# Designing a minibinder for a MerR family regulator

The target is a MerR family transcriptional regulator from Burkholderiales, possibly just one domain of the protein. Its site combines a helical surface rich in arginine and tyrosine with a nearby loop and the start of another helix.

Target sequence: MRIGELARRTGVSERMLRYYENEGLLNPRRTDSGYREYGSDEVDAAQRIRTLSAAGLKISSIRLLLPCVLGEKPVFHPCVEARALLRGEVEKLDVRLRELSETREVVARLLNAVDTNETLAL

Starting binder, 66 residues: NNQQQQFLGQYGGEAREIFQQMFDEASQMNASDEEMERLLRFEFEEEGIDDEEAFEAFLAIMRAMQ

A model of the two together, with the target as the first chain:
């Protein structure tokens, strides 16, 4: 398939797909006419890149992880670094979740105080 | 974002739409300063935009949003 169909199937813009190729994350074949040709492997790669990017991973992290999530043979054997990276990302997310939860609790207490006072003032 | 809207206000028509698309795409990335600069250089080259002042302004806005 051509880049336009890949963009439609994956929800990744053509510009971003070309950027991913420039960064080595996609390696489409070239036709005899020089056009990019994308197959099912490139659809899978682009969808994985989108998922990892949406999770907040940097391009350098995606580059490390992508072979591991696309490979059939020992996903974690060549990917010791990927395990450490993912553990670190989970830890960062746990910190952010805790901070967000604490903020929510503060706002909820303020809301309750305002509701009590607003009721009495009316 | 107010800085983004002021930047876009300098442009109309297709140019404004292209910059809006670039903002949307870049804002969906978690990128280091270097990754952001690489992306924006690539996008300006792809669109044929040869305006270093616009590039620096765009880059500064995106870094402030990270």
């Amino acid at each position: 398939m051509r880049i336009g169909e890949l963009a439609r199937r994956t929800g990744v813009s053509e510009r971003m797909l070309r950027y991913y190729e420039n960064e080595g994350l996609l390696n489409p074949r070239r036709t005899d006419s020089g056009y990019r040709e994308y197959g099912s492997d490139e659809v899978d790669a682009a969808q994985r890149i989108r998922t990892l990017s949406a999770a907040g991973l940097k391009i350098s992290s995606i580059r490390l992880l992508l072979p591991c999530v696309l490979g059939e043979k020992p996903v974690f054997h060549p990917c010791v670094e990927a395990r450490a990276l993912l553990r670190g990302e989970v830890e960062k997310l746990d910190v952010r979740l805790r901070e967000l939860s604490e903020t929510r609790e503060v706002v909820a207490r303020l809301l309750n105080a305002v509701d009590t006072n607003e009721t009495l003032a009316l | 974002n107010n800085q983004q809207q002021q930047f876009l206000g300098q442009y109309g028509g297709e140019a404004r739409e292209i910059f809006q698309q670039m903002f949307d795409e870049a804002s969906q990335m978690n990128a280091s300063d270097e990754e952001m600069e690489r992306l924006l250089r690539f996008e300006f080259e792809e669109e044929g935009i040869d305006d270093e002042e616009a590039f620096e302004a765009f880059l500064a806005i995106m870094r402030a949003m990270q």

Helices 2 and 3 of the binder face target S13 through E23, while the loop joining them and the start of helix 3 approach target G56 through S60. Every structure and effect described here comes from a prediction model's assessment of the interface, not from measurement. Each candidate carries mutations in the binder and is compared with the parent sequence, the best design up to that point.

## The connecting loop and helix 3

Q: What does M29V do in the binder's loop?

A: Predicted affinity increases. Valine keeps methionine's contact with target I59, and the backbone of binder Q28 gains a hydrogen bond to target S53. A compact hydrophobic side chain may let the loop settle closer. M29V joins the parent sequence.

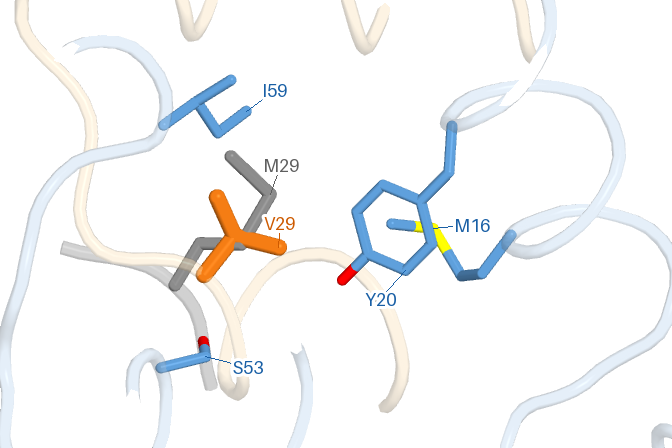
M29V beside target M16, Y20, S53 and I59, with the old side chain gray, the new one orange and target residues blue. The close-ups each come from a single predicted structure, whose polar contacts are dashed; the description keeps to bonds found in a majority of the models.

Q: How does N30I+E35D, spanning the loop and helix 3, fare?

A: This candidate is less likely to bind, by the model. Binder N30 lies against target G56 and hydrogen-bonds to the S53 backbone, whereas isoleucine only grazes target Y19 and K58. The shorter D35 touches target I59 but loses glutamate's hydrogen bonds to S60. Either mutation could be responsible.

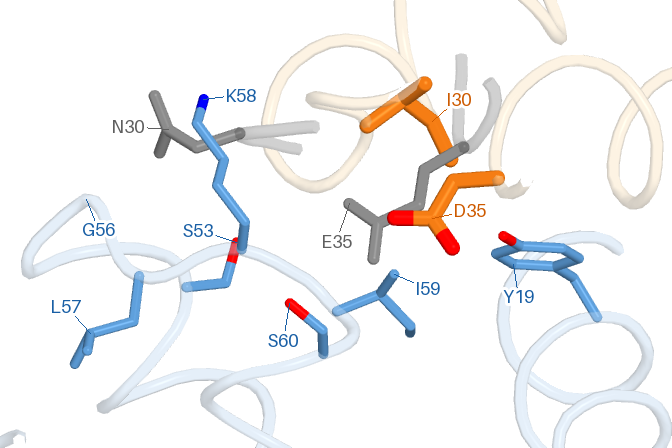
N30I+E35D with target Y19, S53, G56, K58, I59 and S60.

Q: What follows from E46K in helix 3?

A: Predicted affinity decreases sharply, and the model cannot place the binder reliably. Binder E46 forms a salt bridge with target R18, so lysine probably turns attraction into repulsion.

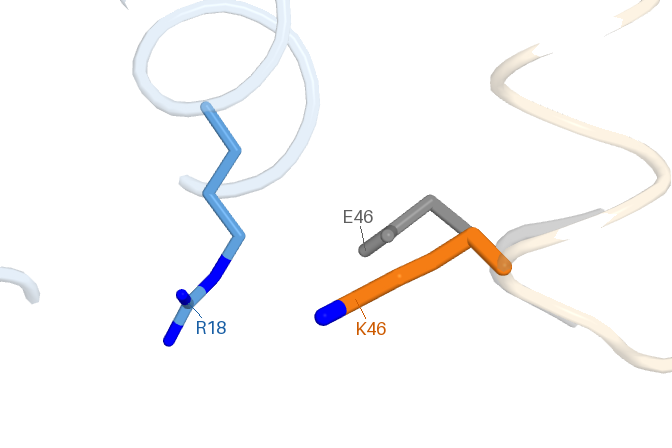
E46K and target R18.

Q: What about N30V in the loop?

A: The model makes this candidate more likely to bind. Valine gives up the hydrogen bond to target S53 but rests against both G56 and K58. A small nonpolar group seems to suit this stretch of target loop. N30V is carried forward alongside M29V.

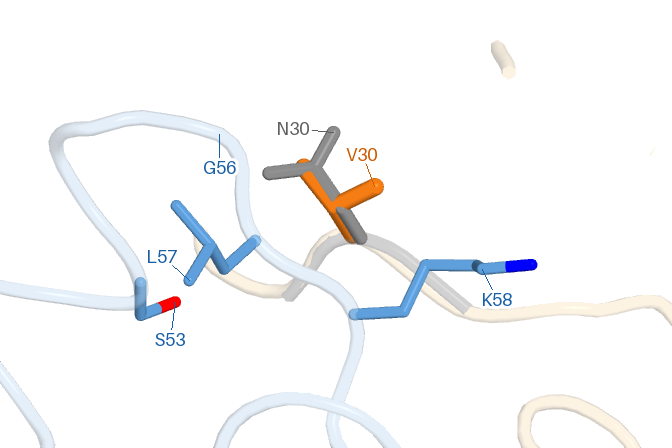
N30V near target S53, G56, L57 and K58.

## Helices 2 and 3

Q: Does Q21E in helix 2 change anything?

A: Predicted affinity stays about the same. Glutamine only brushes target R15, while glutamate forms a salt bridge with it. Binder E25 and E47 already pair with that arginine, so another acid may add little. The parent sequence keeps Q21.

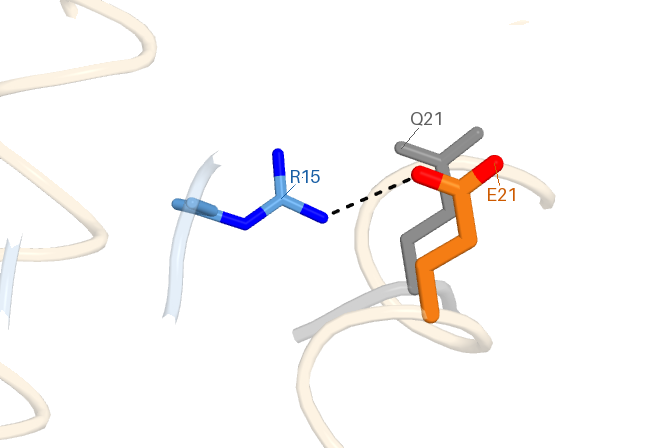
Q21E and target R15.

Q: What happens with E25Q+R38Q, one mutation in each helix?

A: Binding becomes far less likely, by the model, and no dependable arrangement emerges. Binder E25 hydrogen-bonds to target S13, touches M16 and forms a salt bridge with R15. Binder R38 pairs with target E23, though it also sits near the positive R63. Glutamines cannot supply these salt bridges, but the separate cost of each mutation is unknown.

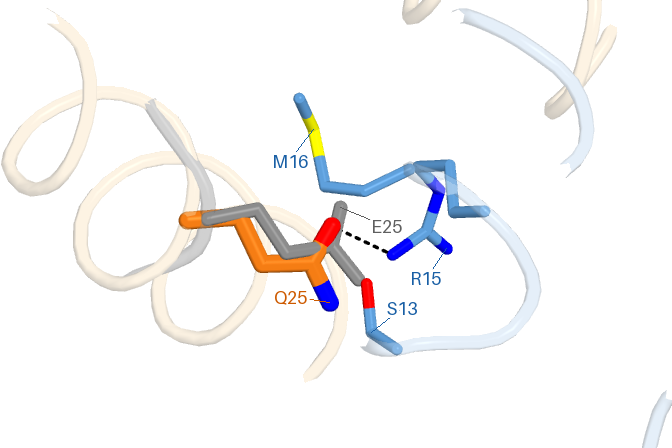
E25Q with target S13, R15 and M16.

Q: How does L39V+E43D in helix 3 compare?

A: There is a large decrease in predicted affinity, and the binder's position becomes uncertain. Binder L39 nestles against target M16 and Y19, and E43 lies along target R15. Both replacements are shorter and less favorable in helices, so lost reach or a weaker helix could be the cause.

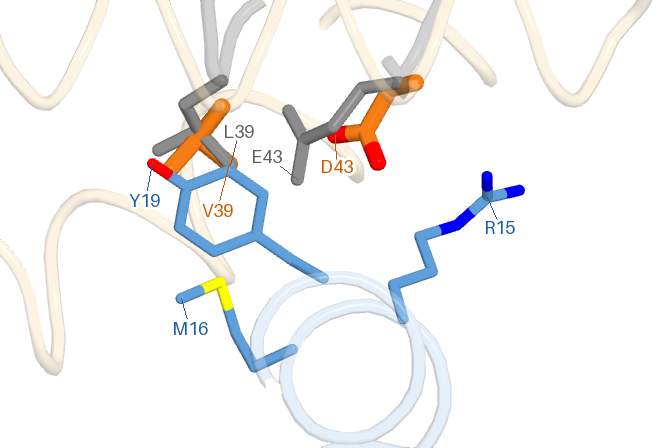
L39V+E43D beside target R15, M16 and Y19.

Q: And E35P+E43D, in the same helix?

A: The candidate is much less likely to bind, by the model, which finds no trustworthy placement. Proline cannot make the side-chain hydrogen bonds of binder E35 to target S60, and aspartate shortens the residue touching target R15. Their effects cannot be separated.

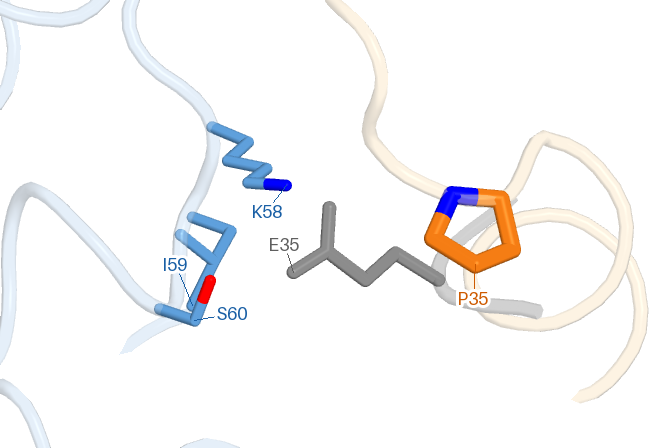
E35P near target K58, I59 and S60.

Q: What does L39Y do in the middle of helix 3?

A: Predicted affinity decreases. Tyrosine keeps leucine's contact with target Y19 but loses M16, and the binder shifts. Binder S27 and V29 find new contacts, while binder E25 loses its hydrogen bond to target S13. The ring may be too bulky for the original fit.

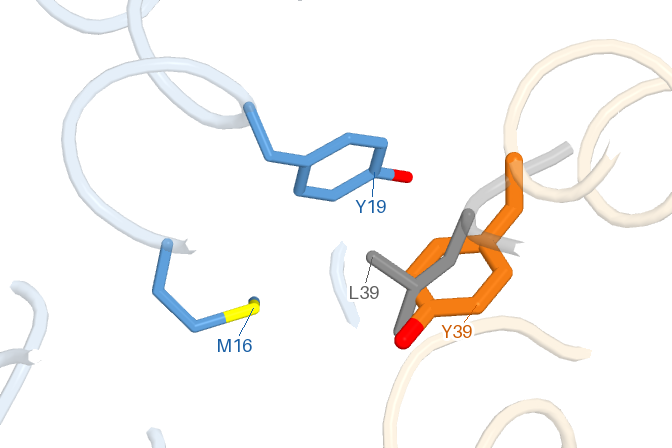
L39Y with target M16 and Y19.

Q: How does Q21Y+E35P, across both helices, turn out?

A: Predicted affinity falls steeply, leaving the complex poorly defined. Binder Q21 has only a marginal contact with target R15, whereas E35 hydrogen-bonds to target S60. That makes proline the likelier culprit, although it is not tested alone.

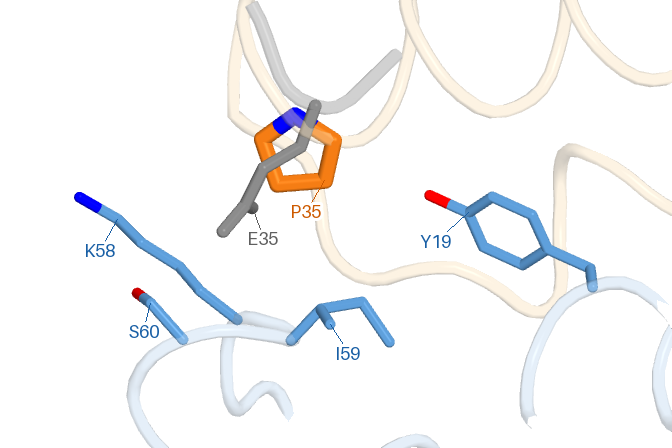
E35P beside target Y19, K58, I59 and S60.

Q: What is the effect of E25P in helix 2?

A: By the model, binding is far less likely, with no reliable placement. Proline removes the carboxylate that engages target S13 and R15. Lacking a backbone NH, it may also distort the helix.

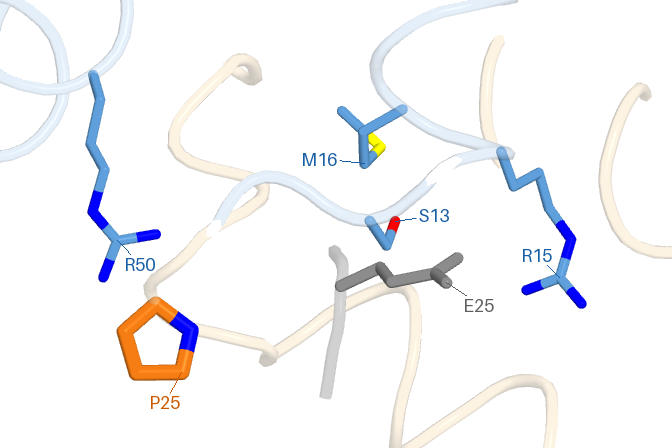
E25P laid onto the earlier design's pose, with target S13, R15, M16 and R50.

Q: What about E43I+E47K in helix 3?

A: Predicted affinity decreases. Isoleucine preserves the contact of binder position 43 with target R15, but K47 puts a positive charge where glutamate made a salt bridge to that arginine. Binder Q28 also loses its hydrogen bond to target S53. Repulsion is a plausible cause.

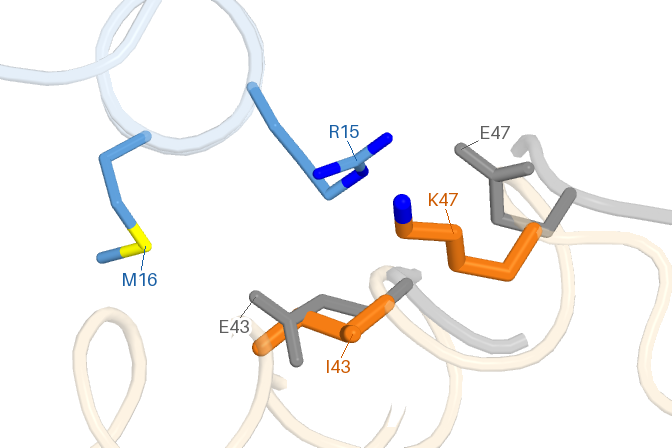
E43I+E47K near target R15 and M16.

## The loop and the contacts around target R15 and S60

Q: How does V29A in the loop fare?

A: The candidate is less likely to bind, by the model. Alanine loses valine's contact with target I59 and only skims M16 and S53. It appears too small to fill the space.

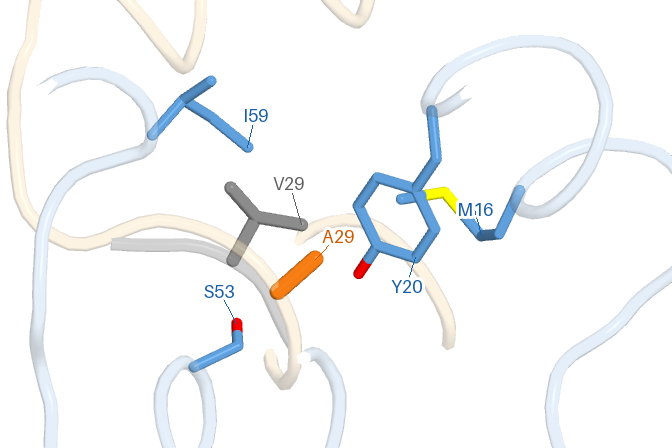
V29A among target M16, Y20, S53 and I59.

Q: What does E47K do by itself?

A: Predicted affinity decreases greatly, and the model cannot settle on a binding position. This supports the value of the salt bridge from binder E47 to target R15. The milder outcome of E43I+E47K suggests that isoleucine partly offsets the charge reversal, though the contacts do not show how.

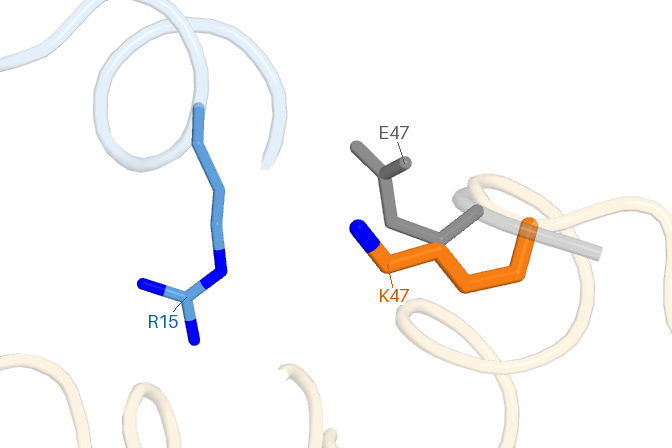
E47K and target R15.

Q: What happens with V29E in the loop?

A: A large drop in predicted affinity follows. Glutamate touches target M16 and hydrogen-bonds to Y20 and S53, but the I59 contact disappears, and binder V30 loses touch with target K58. The new hydrogen bonds probably cannot repay the cost of placing a charge among hydrophobic neighbors.

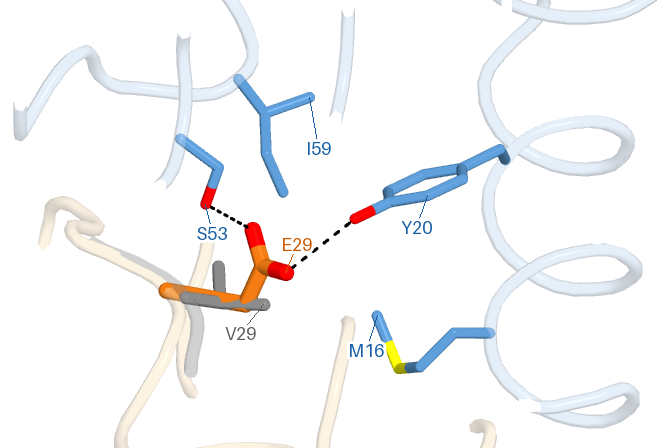
V29E with target M16, Y20, S53 and I59.

Q: How does V30G+L39M, in the loop and helix 3, compare?

A: The model finds binding much less likely and gives no dependable complex. Glycine removes the side chain resting on target G56 and K58 and may loosen the loop. Methionine reshapes the residue against target M16 and Y19. Either or both could matter.

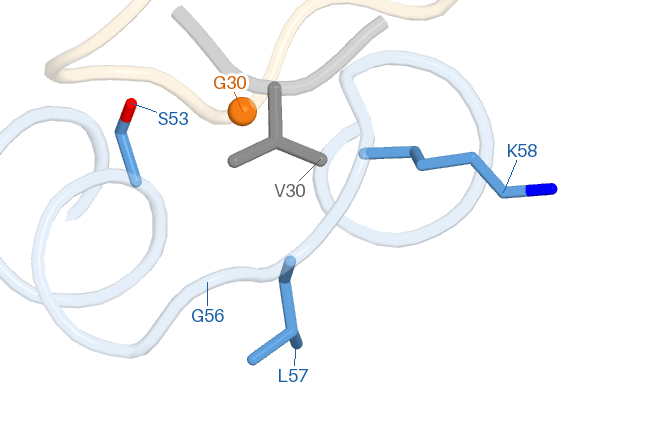
V30G laid onto the earlier design's pose, near target S53, G56, L57 and K58.

Q: What comes of E25D+E43M, in helices 2 and 3?

A: Predicted affinity increases. Binder D25 retains the hydrogen bond to target S13, the salt bridge with R15 and the contact with M16. Methionine takes over from E43 against target R15, and binder M22 now touches that arginine too. Nonpolar contact along arginine's long side chain may help, but neither mutation can be credited alone. Both enter the parent sequence.

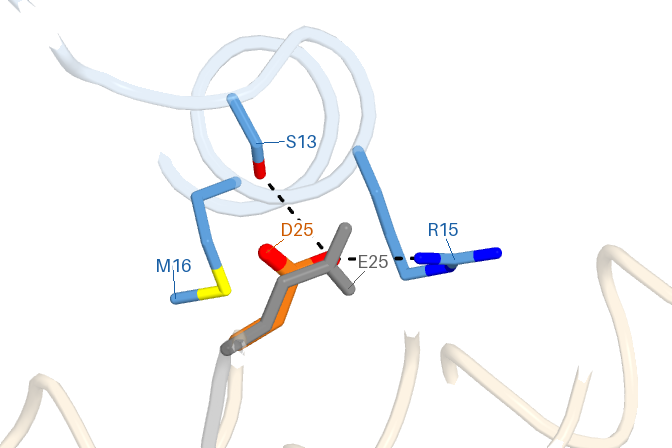
D25, from the E25D mutation, beside target S13, R15 and M16.

Q: What does E35S do early in helix 3?

A: Binding is less likely, by the model. Glutamate hydrogen-bonds to the backbone and side chain of target S60, while serine makes only slight contact with target Y19. It is probably too short to reach S60, so E35 stays.

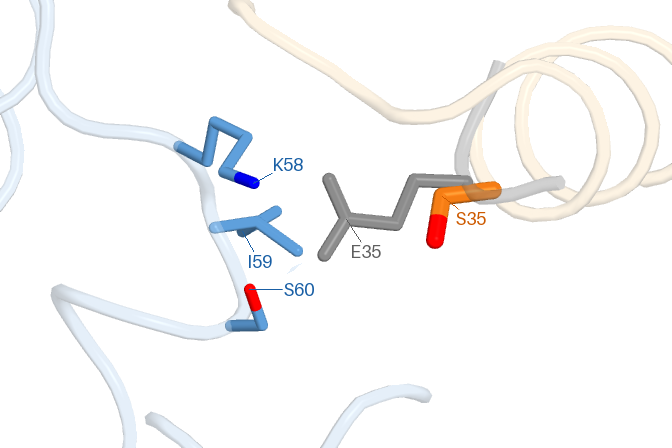
E35S near target K58, I59 and S60.

## What this target wants

The best design overall is E25D+M29V+N30V+E43M. Its predicted affinity is far higher than that of the starting binder, and the model is confident in its interface.

Final sequence: NNQQQQFLGQYGGEAREIFQQMFDDASQVVASDEEMERLLRFMFEEEGIDDEEAFEAFLAIMRAMQ

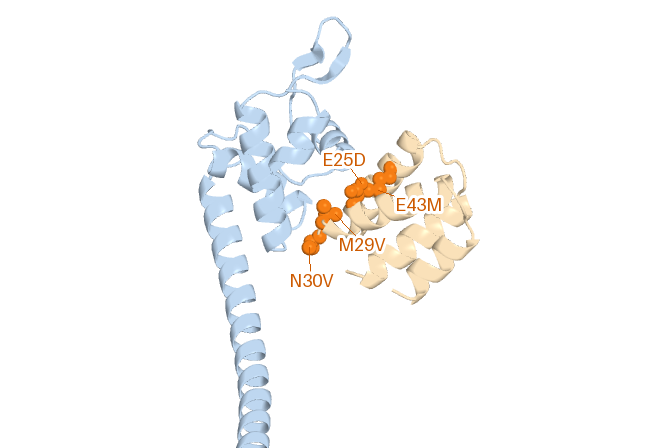
The final complex, with the target pale blue, the binder pale orange and side chains that differ from the start as orange spheres.

The predictions favor acidic residues at binder positions 25 and 47 for target R15, and at 46 for target R18. Alongside D25, they also favor methionine at binder position 43, against that same R15. Binder position 35 does best as glutamate, long enough to reach target S60.

In the binder's loop, the model prefers compact hydrophobic side chains: V29 against target I59, and V30 against target G56 and K58. Binder L39 remains the preferred partner for target M16 and Y19. Binder F42, lying across target R18, Y19 and N22, and binder R38, paired with target E23, complete the interface, though neither is tested alone.

The predictions argue against lysine at binder positions 46 and 47, proline at 25, serine at 35, tyrosine at 39, and alanine or glutamate at 29. They also show that new polar contacts need not improve a design, especially when they displace a good hydrophobic fit.